Substitutions in a minibinder against a bacterial nucleoside 2-deoxyribosyltransferase

The starting design was a helical minibinder of 94 residues, modelled against a bacterial nucleoside 2-deoxyribosyltransferase. All structures and effects on binding here were computed, so they are plausible estimates and not measurements.

Target sequence: MKIFLICPVRNIDVHWKEILEEYVKSLEATGNRVYWPSRDTDQNDSVGFRICTDNKKGILWADEIHIAWDGKSEGCLFDIGMAFMAGKKVKIIERLFPMATPHKSFPTMIRYWAEGNGGKDVYN

Starting design: SELEEEREEFFEFVDELIKQMKKKAKTPKMKKAIKALLTLYLGLDKEEIKKLKKKFKKERKKKGKGKKAIKKIAEELADEYYDAYEEEAKKLLQ

Here is the predicted structure of the unmutated complex.
């Protein structure tokens, strides 16, 4: 399966990063192709337009999107929006994703979307 | 918050469970396969996480809180989880 990993690149604590690295290693060990922007995207871009363009292409290439988000990274949210627009099947990485909130929030919306697997209504 | 603390405690338990399961593996390759497989199931499979949370909460009521209790609960569940995942872990070995 082709998997694009949405993940933060900057300001990641070491333990969080170690969990993500093990997750990617595990995906590849089970026969998946993983696009991991931290590893696979050329970081030499002073503006960021090409980085965003490469991420868009990776999202379109993927069979599934896996999401690791600290709840803060704007780059993750931008990529999540592209995956949403493209109608991609998404999965959150439970350990690396914010808890749902009692009021509307992006963590709650994205969790709902992931449970619906591309548009199924799971509120009922 | 209390919910955040429960979440952190649960994942501390998960780390210990994987550690105890790795001790049951006979080879370094099998230890790696067990870690990889459980990382995926506990990262992706919401139903497996939910089942494990229920078991953990049940044992926690019996054994209490803290690192000692987490280790005891992990030791008690390690055989069951090793037996459940051993065949799939072997498939990861080429």
């Amino acid at each position: 399966m082709k998997i694009f990993l949405i993940c933060p690149v900057r300001n990641i604590d070491v333990h969080w990063k170690e969990i993500l690295e093990e997750y990617v290693k595990s995906l590849e060990a089970t026969g998946n192709r993983v696009y991991w922007p931290s590893r696979d995207t050329d970081q030499n871009d002073s503006v960021g337009f090409r980085i965003c363009t490469d991420n868009k292409k990776g999202i379109l290439w993927a069979d599934e999107i896996h999401i690791a988000w600290d709840g803060k990274s704007e780059g993750c949210l931008f990529d999540i929006g592209m995956a949403f627009m493209a109608g991609k099947k998404v999965k959150i990485i439970e350990r690396l994703f914010p808890m749902a909130t009692p009021h509307k929030s992006f963590p709650t919306m994205i969790r709902y979307w992931a449970e619906g697997n591309g548009g199924k209504d799971v509120y009922n | 918050s209390e919910l955040e603390e429960e979440r952190e405690e649960f994942f501390e338990f998960v780390d210990e469970l994987i550690k105890q399961m790795k001790k049951k593996a006979k080879t370094p390759k099998m230890k790696k396969a067990i870690k990889a497989l459980l990382t995926l199931y506990l990262g992706l499979d919401k139903e497996e996480i939910k089942k494990l949370k229920k078991k953990f909460k049940k044992e926690r009521k019996k054994k209490g809180k803290g690192k000692k209790a987490i280790k005891k609960i992990a030791e008690e569940l390690a055989d069951e989880y090793y037996d459940a995942y051993e065949e799939e872990a072997k498939k990861l070995l080429q």

The binder's first helix lay along a target loop running from Glu94 to Met99. Its second helix rested on the target helix bearing Glu22, Tyr23, Ser26, Leu27 and Thr30. The third reached target Glu94 and Glu115, and the fourth touched target Thr30. Each round altered the current lead, the best design up to that point.

In round 1, predicted affinity following F11I was far lower. Phe11, in the binder's first helix, had lain against target Arg95, and with isoleucine the binder could not be placed reliably. A flat aromatic ring suits an arginine side chain, and a shorter, branched residue probably could not supply that surface.

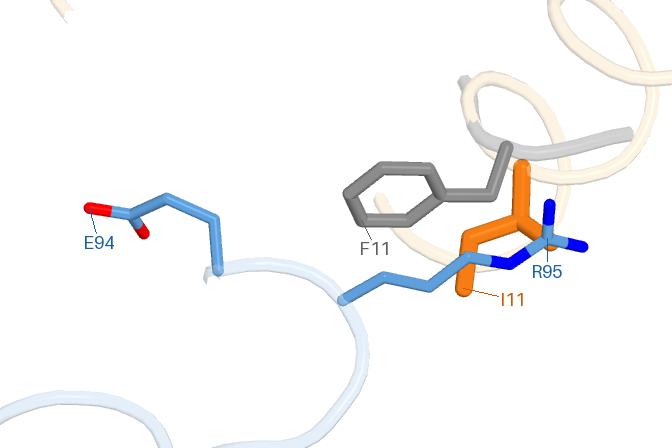
F11I laid onto the earlier pose near target Glu94 and Arg95, with the old side chain gray, the new one orange and target residues blue. Throughout, dashed lines are the polar contacts of just the one model drawn; a bond that most other predictions lack is treated as absent in the text.

In round 2, L92I presumably left the binder on par with the starting design. Both residues touched target Thr30 from the fourth helix, suggesting that this contact tolerated either nonpolar shape. Leucine stayed.

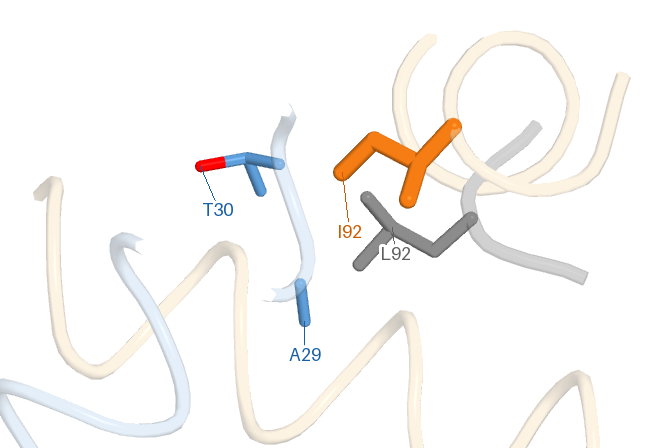
L92I beside target Ala29 and Thr30.

Per the model, R7G in round 3 severely impaired recognition of the target. From the first helix, Arg7 had hydrogen bonded to the backbone of target Glu94, Arg95 and Phe97 and leaned on Met99. Glycine has no side chain to do either, and the variant had no dependable pose.

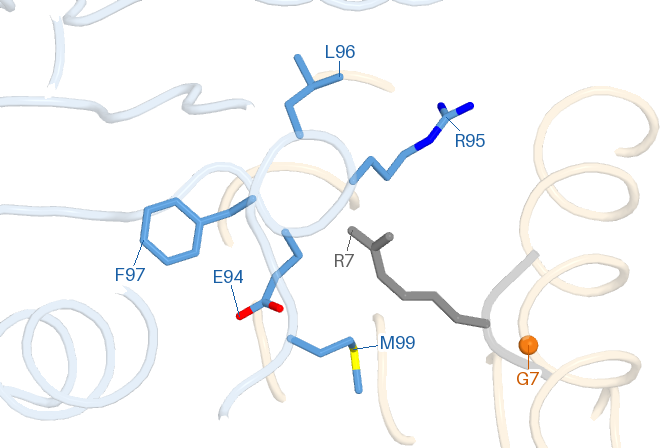
R7G beside the target loop of Glu94, Arg95, Leu96, Phe97 and Met99.

Round 4 tried R7I, predicted to be a much worse binder. The pose was again uncertain. Isoleucine offers nonpolar bulk but no side-chain hydrogen bond donors, so the two variants together suggested that the target loop needed arginine's reach and polar tip.

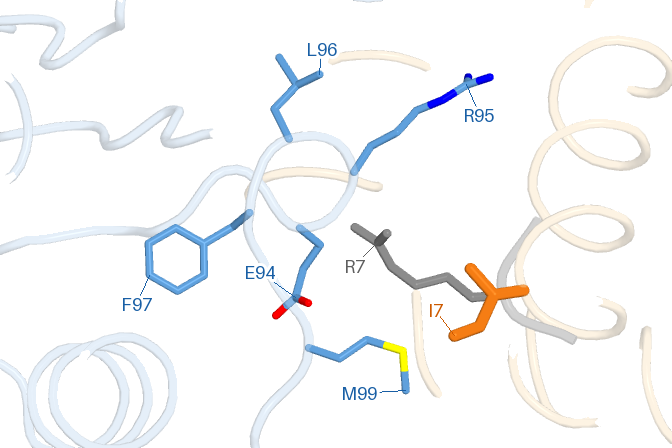
R7I laid onto the earlier pose beside target Glu94, Arg95, Leu96, Phe97 and Met99.

E4K, in round 5, was expected to bind about as well as the starting design. Either side chain only grazed target Met99 from the first helix, which may be why reversing the charge mattered little. The starting design remained the lead.

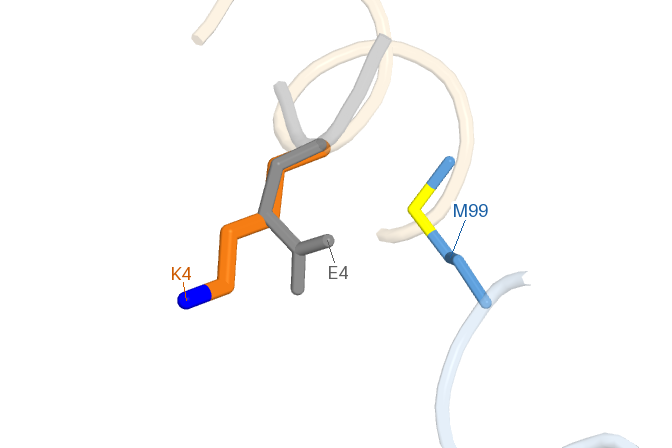
E4K near target Met99.

In round 6, L40I produced tighter predicted binding and was carried forward. Leu40, in the second helix, had met target Tyr23, Ser26, Leu27 and Thr30, and isoleucine kept all but Tyr23. Nearby, binder Leu44 traded target His66 for Ile93, and binder Thr39 left target Glu22. The branched side chain may have seated the helix better, though the contacts showed no obvious net gain.

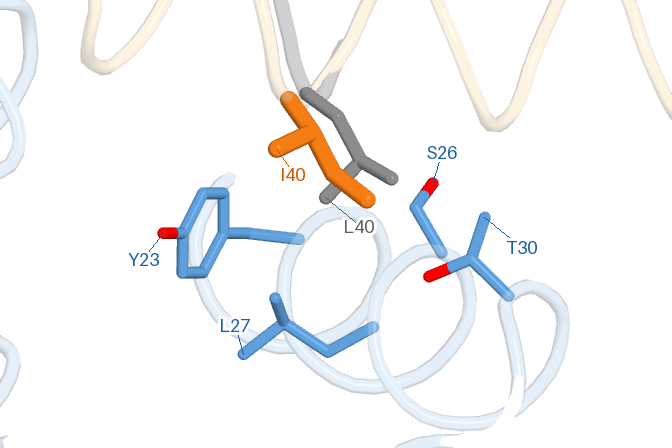
L40I against target Tyr23, Ser26, Leu27 and Thr30.

Round 7 repeated F11I on the new lead, and computed affinity again fell sharply. Phe11 now covered target Glu94 as well as Arg95, while the isoleucine variant once more had no reliable placement. The apparent need for the ring had survived the change at binder position 40.

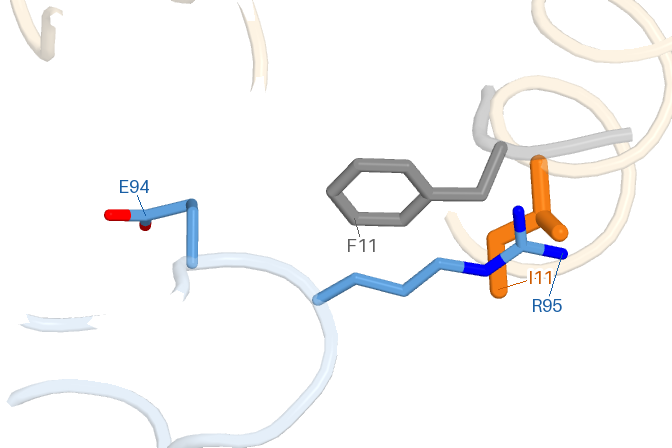
F11I laid onto the earlier design's pose near target Glu94 and Arg95.

In round 8, G43I presumably made the binder far inferior to the current lead. Gly43, in the second helix, had formed a backbone-to-backbone hydrogen bond with target Glu94. Isoleucine touched target Ile93 but lost that bond, and binder Leu44 and Lys46 lost their packing against target Ile93 and Glu115, respectively. The added bulk probably held the backbones apart, a cost that a new salt bridge from binder Lys35 to target Glu22 did not repay.

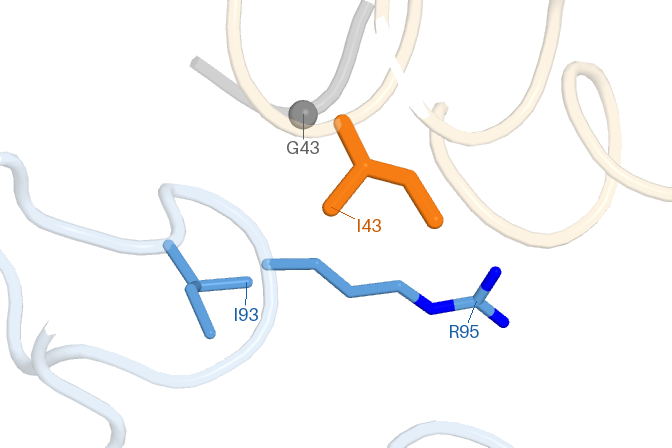
G43I beside target Ile93 and Arg95.

According to the model, K53M in round 9 enhanced recognition, and it joined the lead. Lys53, in the third helix, had no consistent partner, whereas methionine lay against target Tyr123. Binder Arg7 also gained packing and a hydrogen bond with that tyrosine, and binder Lys46 reached target Val122. A flexible nonpolar side chain suits an aromatic ring, and it may have helped settle the target's C-terminal tail against the binder.

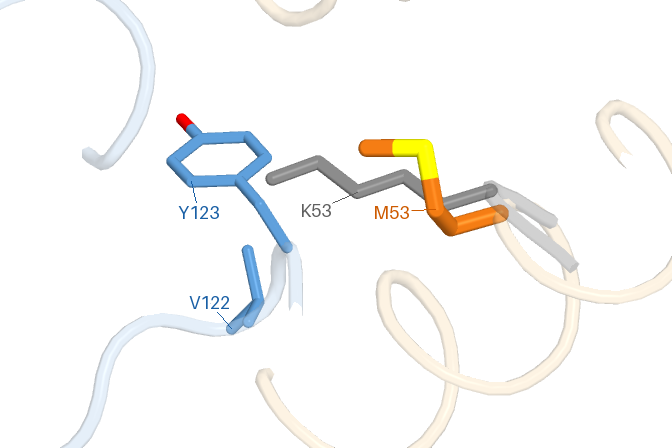
K53M beside target Val122 and Tyr123.

Round 10 tested L92E, modelled as a worse binder. Glutamate still touched target Thr30, and binder Lys46 even gained a salt bridge to target Glu94. The contacts therefore did not explain the decline, though a carboxylate is plausibly a poorer partner than leucine for threonine's methyl group.

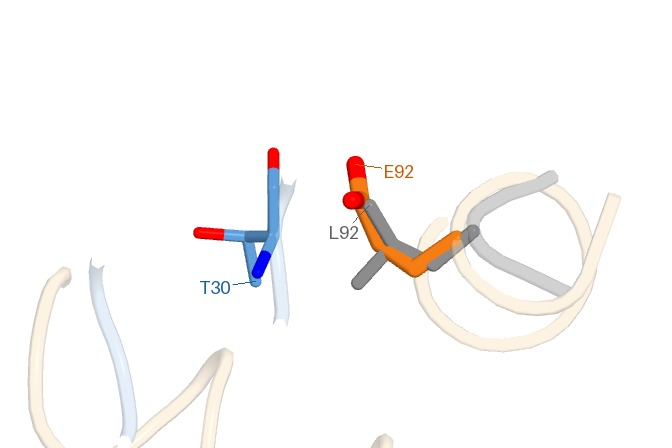
L92E beside target Thr30.

E6L, in round 11, was predicted to bind better than the current lead and replaced it. Glu6, in the first helix, had made no lasting contact. Leucine packed against target Tyr123, and binder Thr39 regained target Glu22. As at binder position 53, exchanging a charge for nonpolar surface beside the tyrosine ring seemed to help.

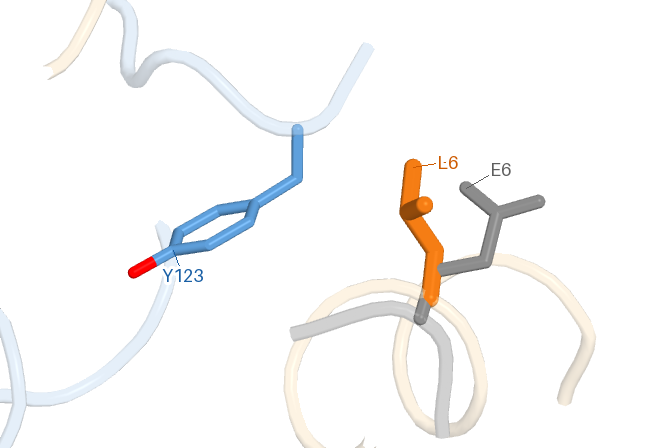
E6L beside target Tyr123.

In round 12, K46R gave predicted binding equivalent to the current lead's and was not adopted. Both residues, in the third helix, packed against target Glu115 and formed a salt bridge with it. Arginine added target Asn117 and avoided lysine's close approach to the like-charged target Arg111, without evident benefit.

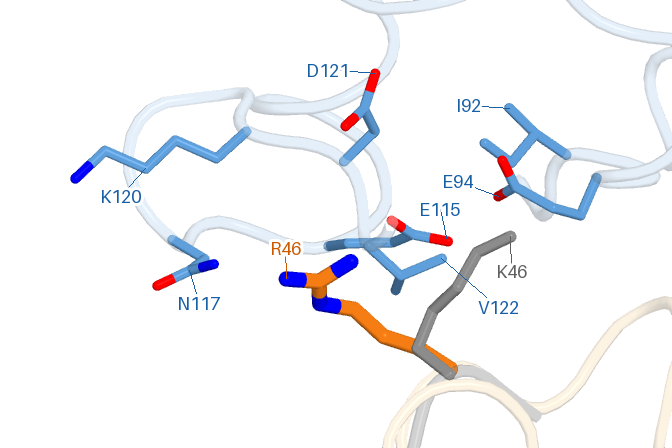
K46R among target Ile92, Glu94, Glu115, Asn117, Lys120, Asp121 and Val122.

Predicted affinity following L92S, in round 13, was lower. Serine no longer held the contact that leucine had made with target Thr30. With isoleucine tolerated and glutamate also unfavorable, the position appeared to prefer a sizeable nonpolar side chain.

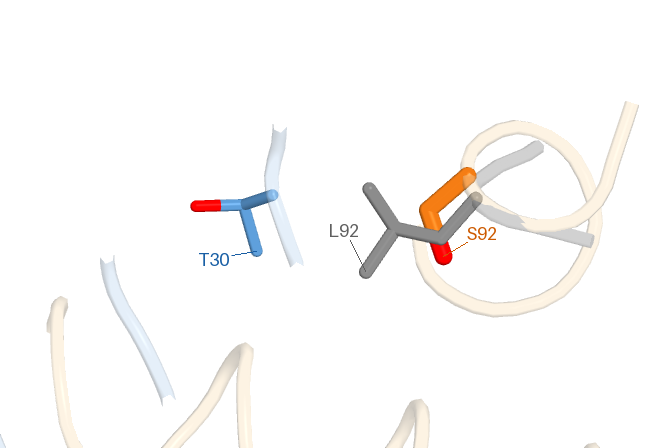
L92S near target Thr30.

In round 14, F11Y+A36Q presumably put the binder level with the current lead, which stayed unchanged. Phe11 had by then been touching target Glu94, Arg95 and Tyr123. Tyrosine lost Glu94, kept the other two and added a hydrogen bond to Tyr123. Gln36, in the second helix, met target Ser26 just as alanine had. The result fitted a preference for an aromatic ring at binder position 11, although neither substitution was tested alone.

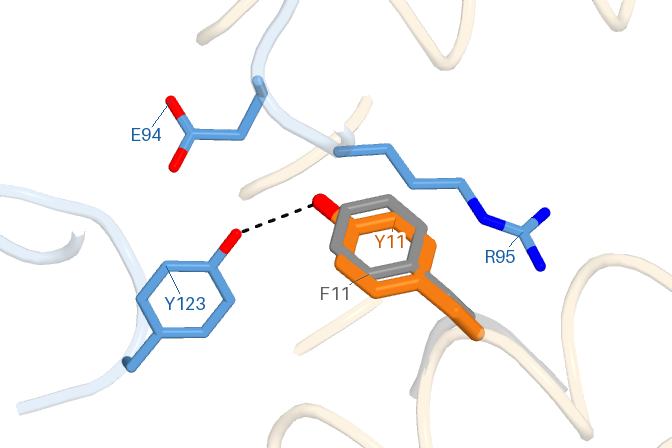
F11Y beside target Glu94, Arg95 and Tyr123.

Per the model, I40Y in round 15 greatly weakened recognition. Ile40 had been resting on target Ser26 and Leu27, and tyrosine kept only Leu27. Binder Ala36 gained a backbone hydrogen bond to target Ser26, but binder Met53 lost target Val122. The ring was probably too large for a site that accepted leucine and favored isoleucine.

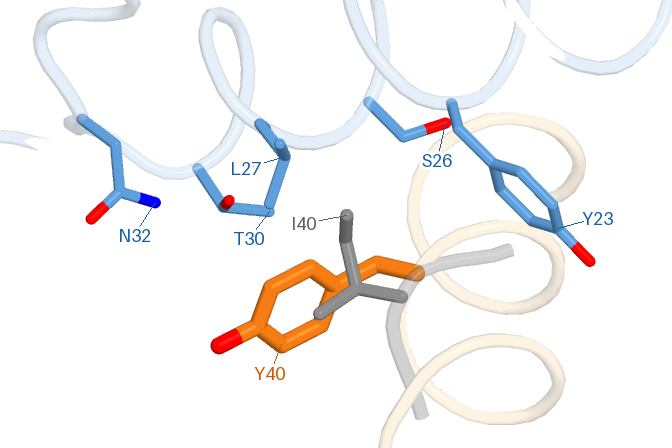
I40Y among target Tyr23, Ser26, Leu27, Thr30 and Asn32.

Round 16 introduced K57F, expected to be a much worse binder. Lys57, in the third helix, had hydrogen bonded to the backbone of target Tyr123, while phenylalanine found no stable contact. Binder Arg7 and Phe11 also lost their hold on the tyrosine. The lysine thus appeared to pin the target's tail where other binder residues could reach it.

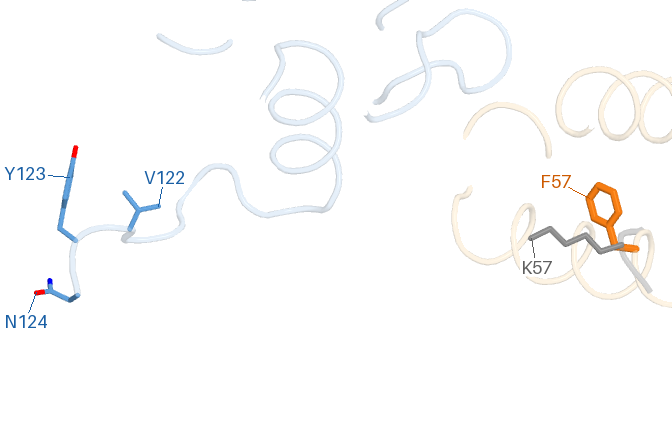
K57F near target Val122, Tyr123 and Asn124.

K46F+K57L, in round 17, was predicted to bind more poorly than the current lead. Phe46 packed against target Glu115, Asp121 and Val122 but gave up the salt bridge to Glu115. Leu57 lost the hydrogen bond to the target Tyr123 backbone and gained nothing in return. Two polar interactions went at once, so this round alone could not divide the cost.

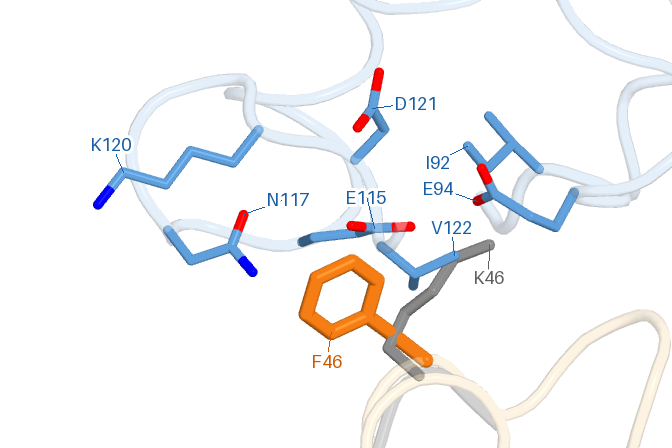
K46F among target Ile92, Glu94, Glu115, Asn117, Lys120, Asp121 and Val122.

In round 18, K57L alone produced far looser predicted binding than the current lead. As with phenylalanine, the backbone hydrogen bond disappeared, and binder Arg7 and Phe11 parted from target Tyr123. This pointed to the missing lysine amine as the common cause. The preceding pair had suffered less, so Phe46 may have partly compensated through its own contacts with the target's tail.

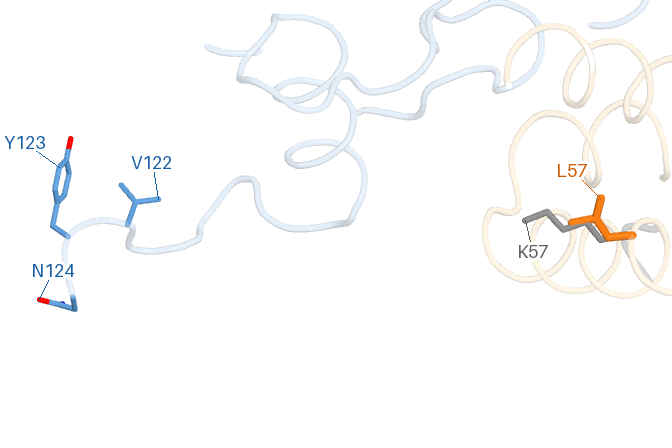
K57L near target Val122, Tyr123 and Asn124.

Computed affinity following L44V+K46R, in round 19, was higher, and both substitutions were kept. Leu44, in the second helix, had been touching target Ile93, while the smaller valine met Tyr23 and Lys91 as well. Arg46 preserved the salt bridge to target Glu115 and added Asn117. Because K46R alone had been neutral on the same lead, the gain probably came from valine fitting more snugly, either by itself or together with the arginine.

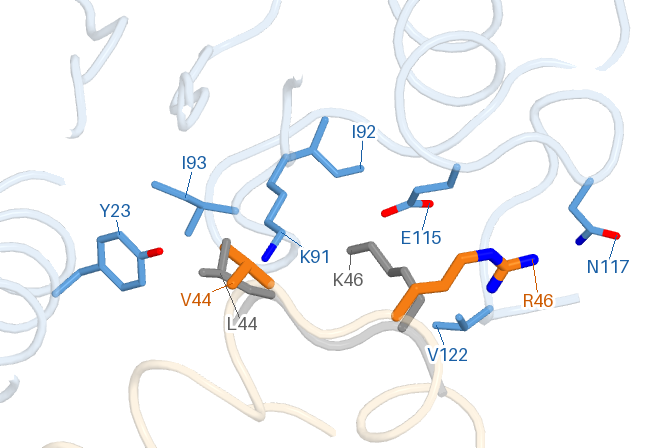
L44V+K46R among target Tyr23, Lys91, Ile92, Ile93, Glu115, Asn117 and Val122.

The best design overall carried E6L+L40I+L44V+K46R+K53M. It was predicted to bind far better than the starting design, with a confidently modelled interface.

Final design: SELEELREEFFEFVDELIKQMKKKAKTPKMKKAIKALLTIYLGVDREEIKKLMKKFKKERKKKGKGKKAIKKIAEELADEYYDAYEEEAKKLLQ

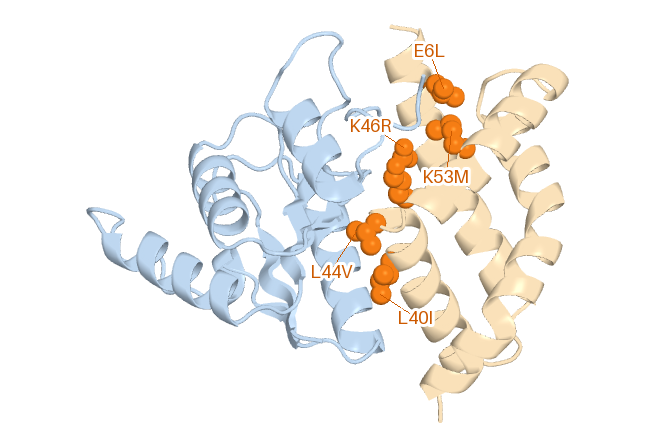
The whole final complex, with the target pale blue, the binder pale orange and the side chains that differ from the start as orange spheres.

Taken together, the predictions favored a binder that gripped exposed target backbone. That meant arginine at binder position 7 for the Glu94 to Phe97 loop, glycine at 43 for a close approach to Glu94, and lysine at 57 for Tyr123. They also favored an aromatic ring at 11 against target Arg95, and nonpolar side chains at 6 and 53, here leucine and methionine, around target Tyr123. Along the target helix bearing Tyr23 to Thr30, compact aliphatic residues fared best: isoleucine at binder position 40, probably valine at 44, and leucine or isoleucine at 92. Lysine or arginine at 46 served equally opposite target Glu115.

The predictions argued against removing the hydrogen bond donors at binder positions 7 and 57, losing the ring at 11, adding bulk at 40 or 43, and putting a polar or acidic residue at 92. Extra nonpolar surface tended to help where a charged side chain had lacked a partner, and to hurt where it displaced a hydrogen bond to the target's backbone.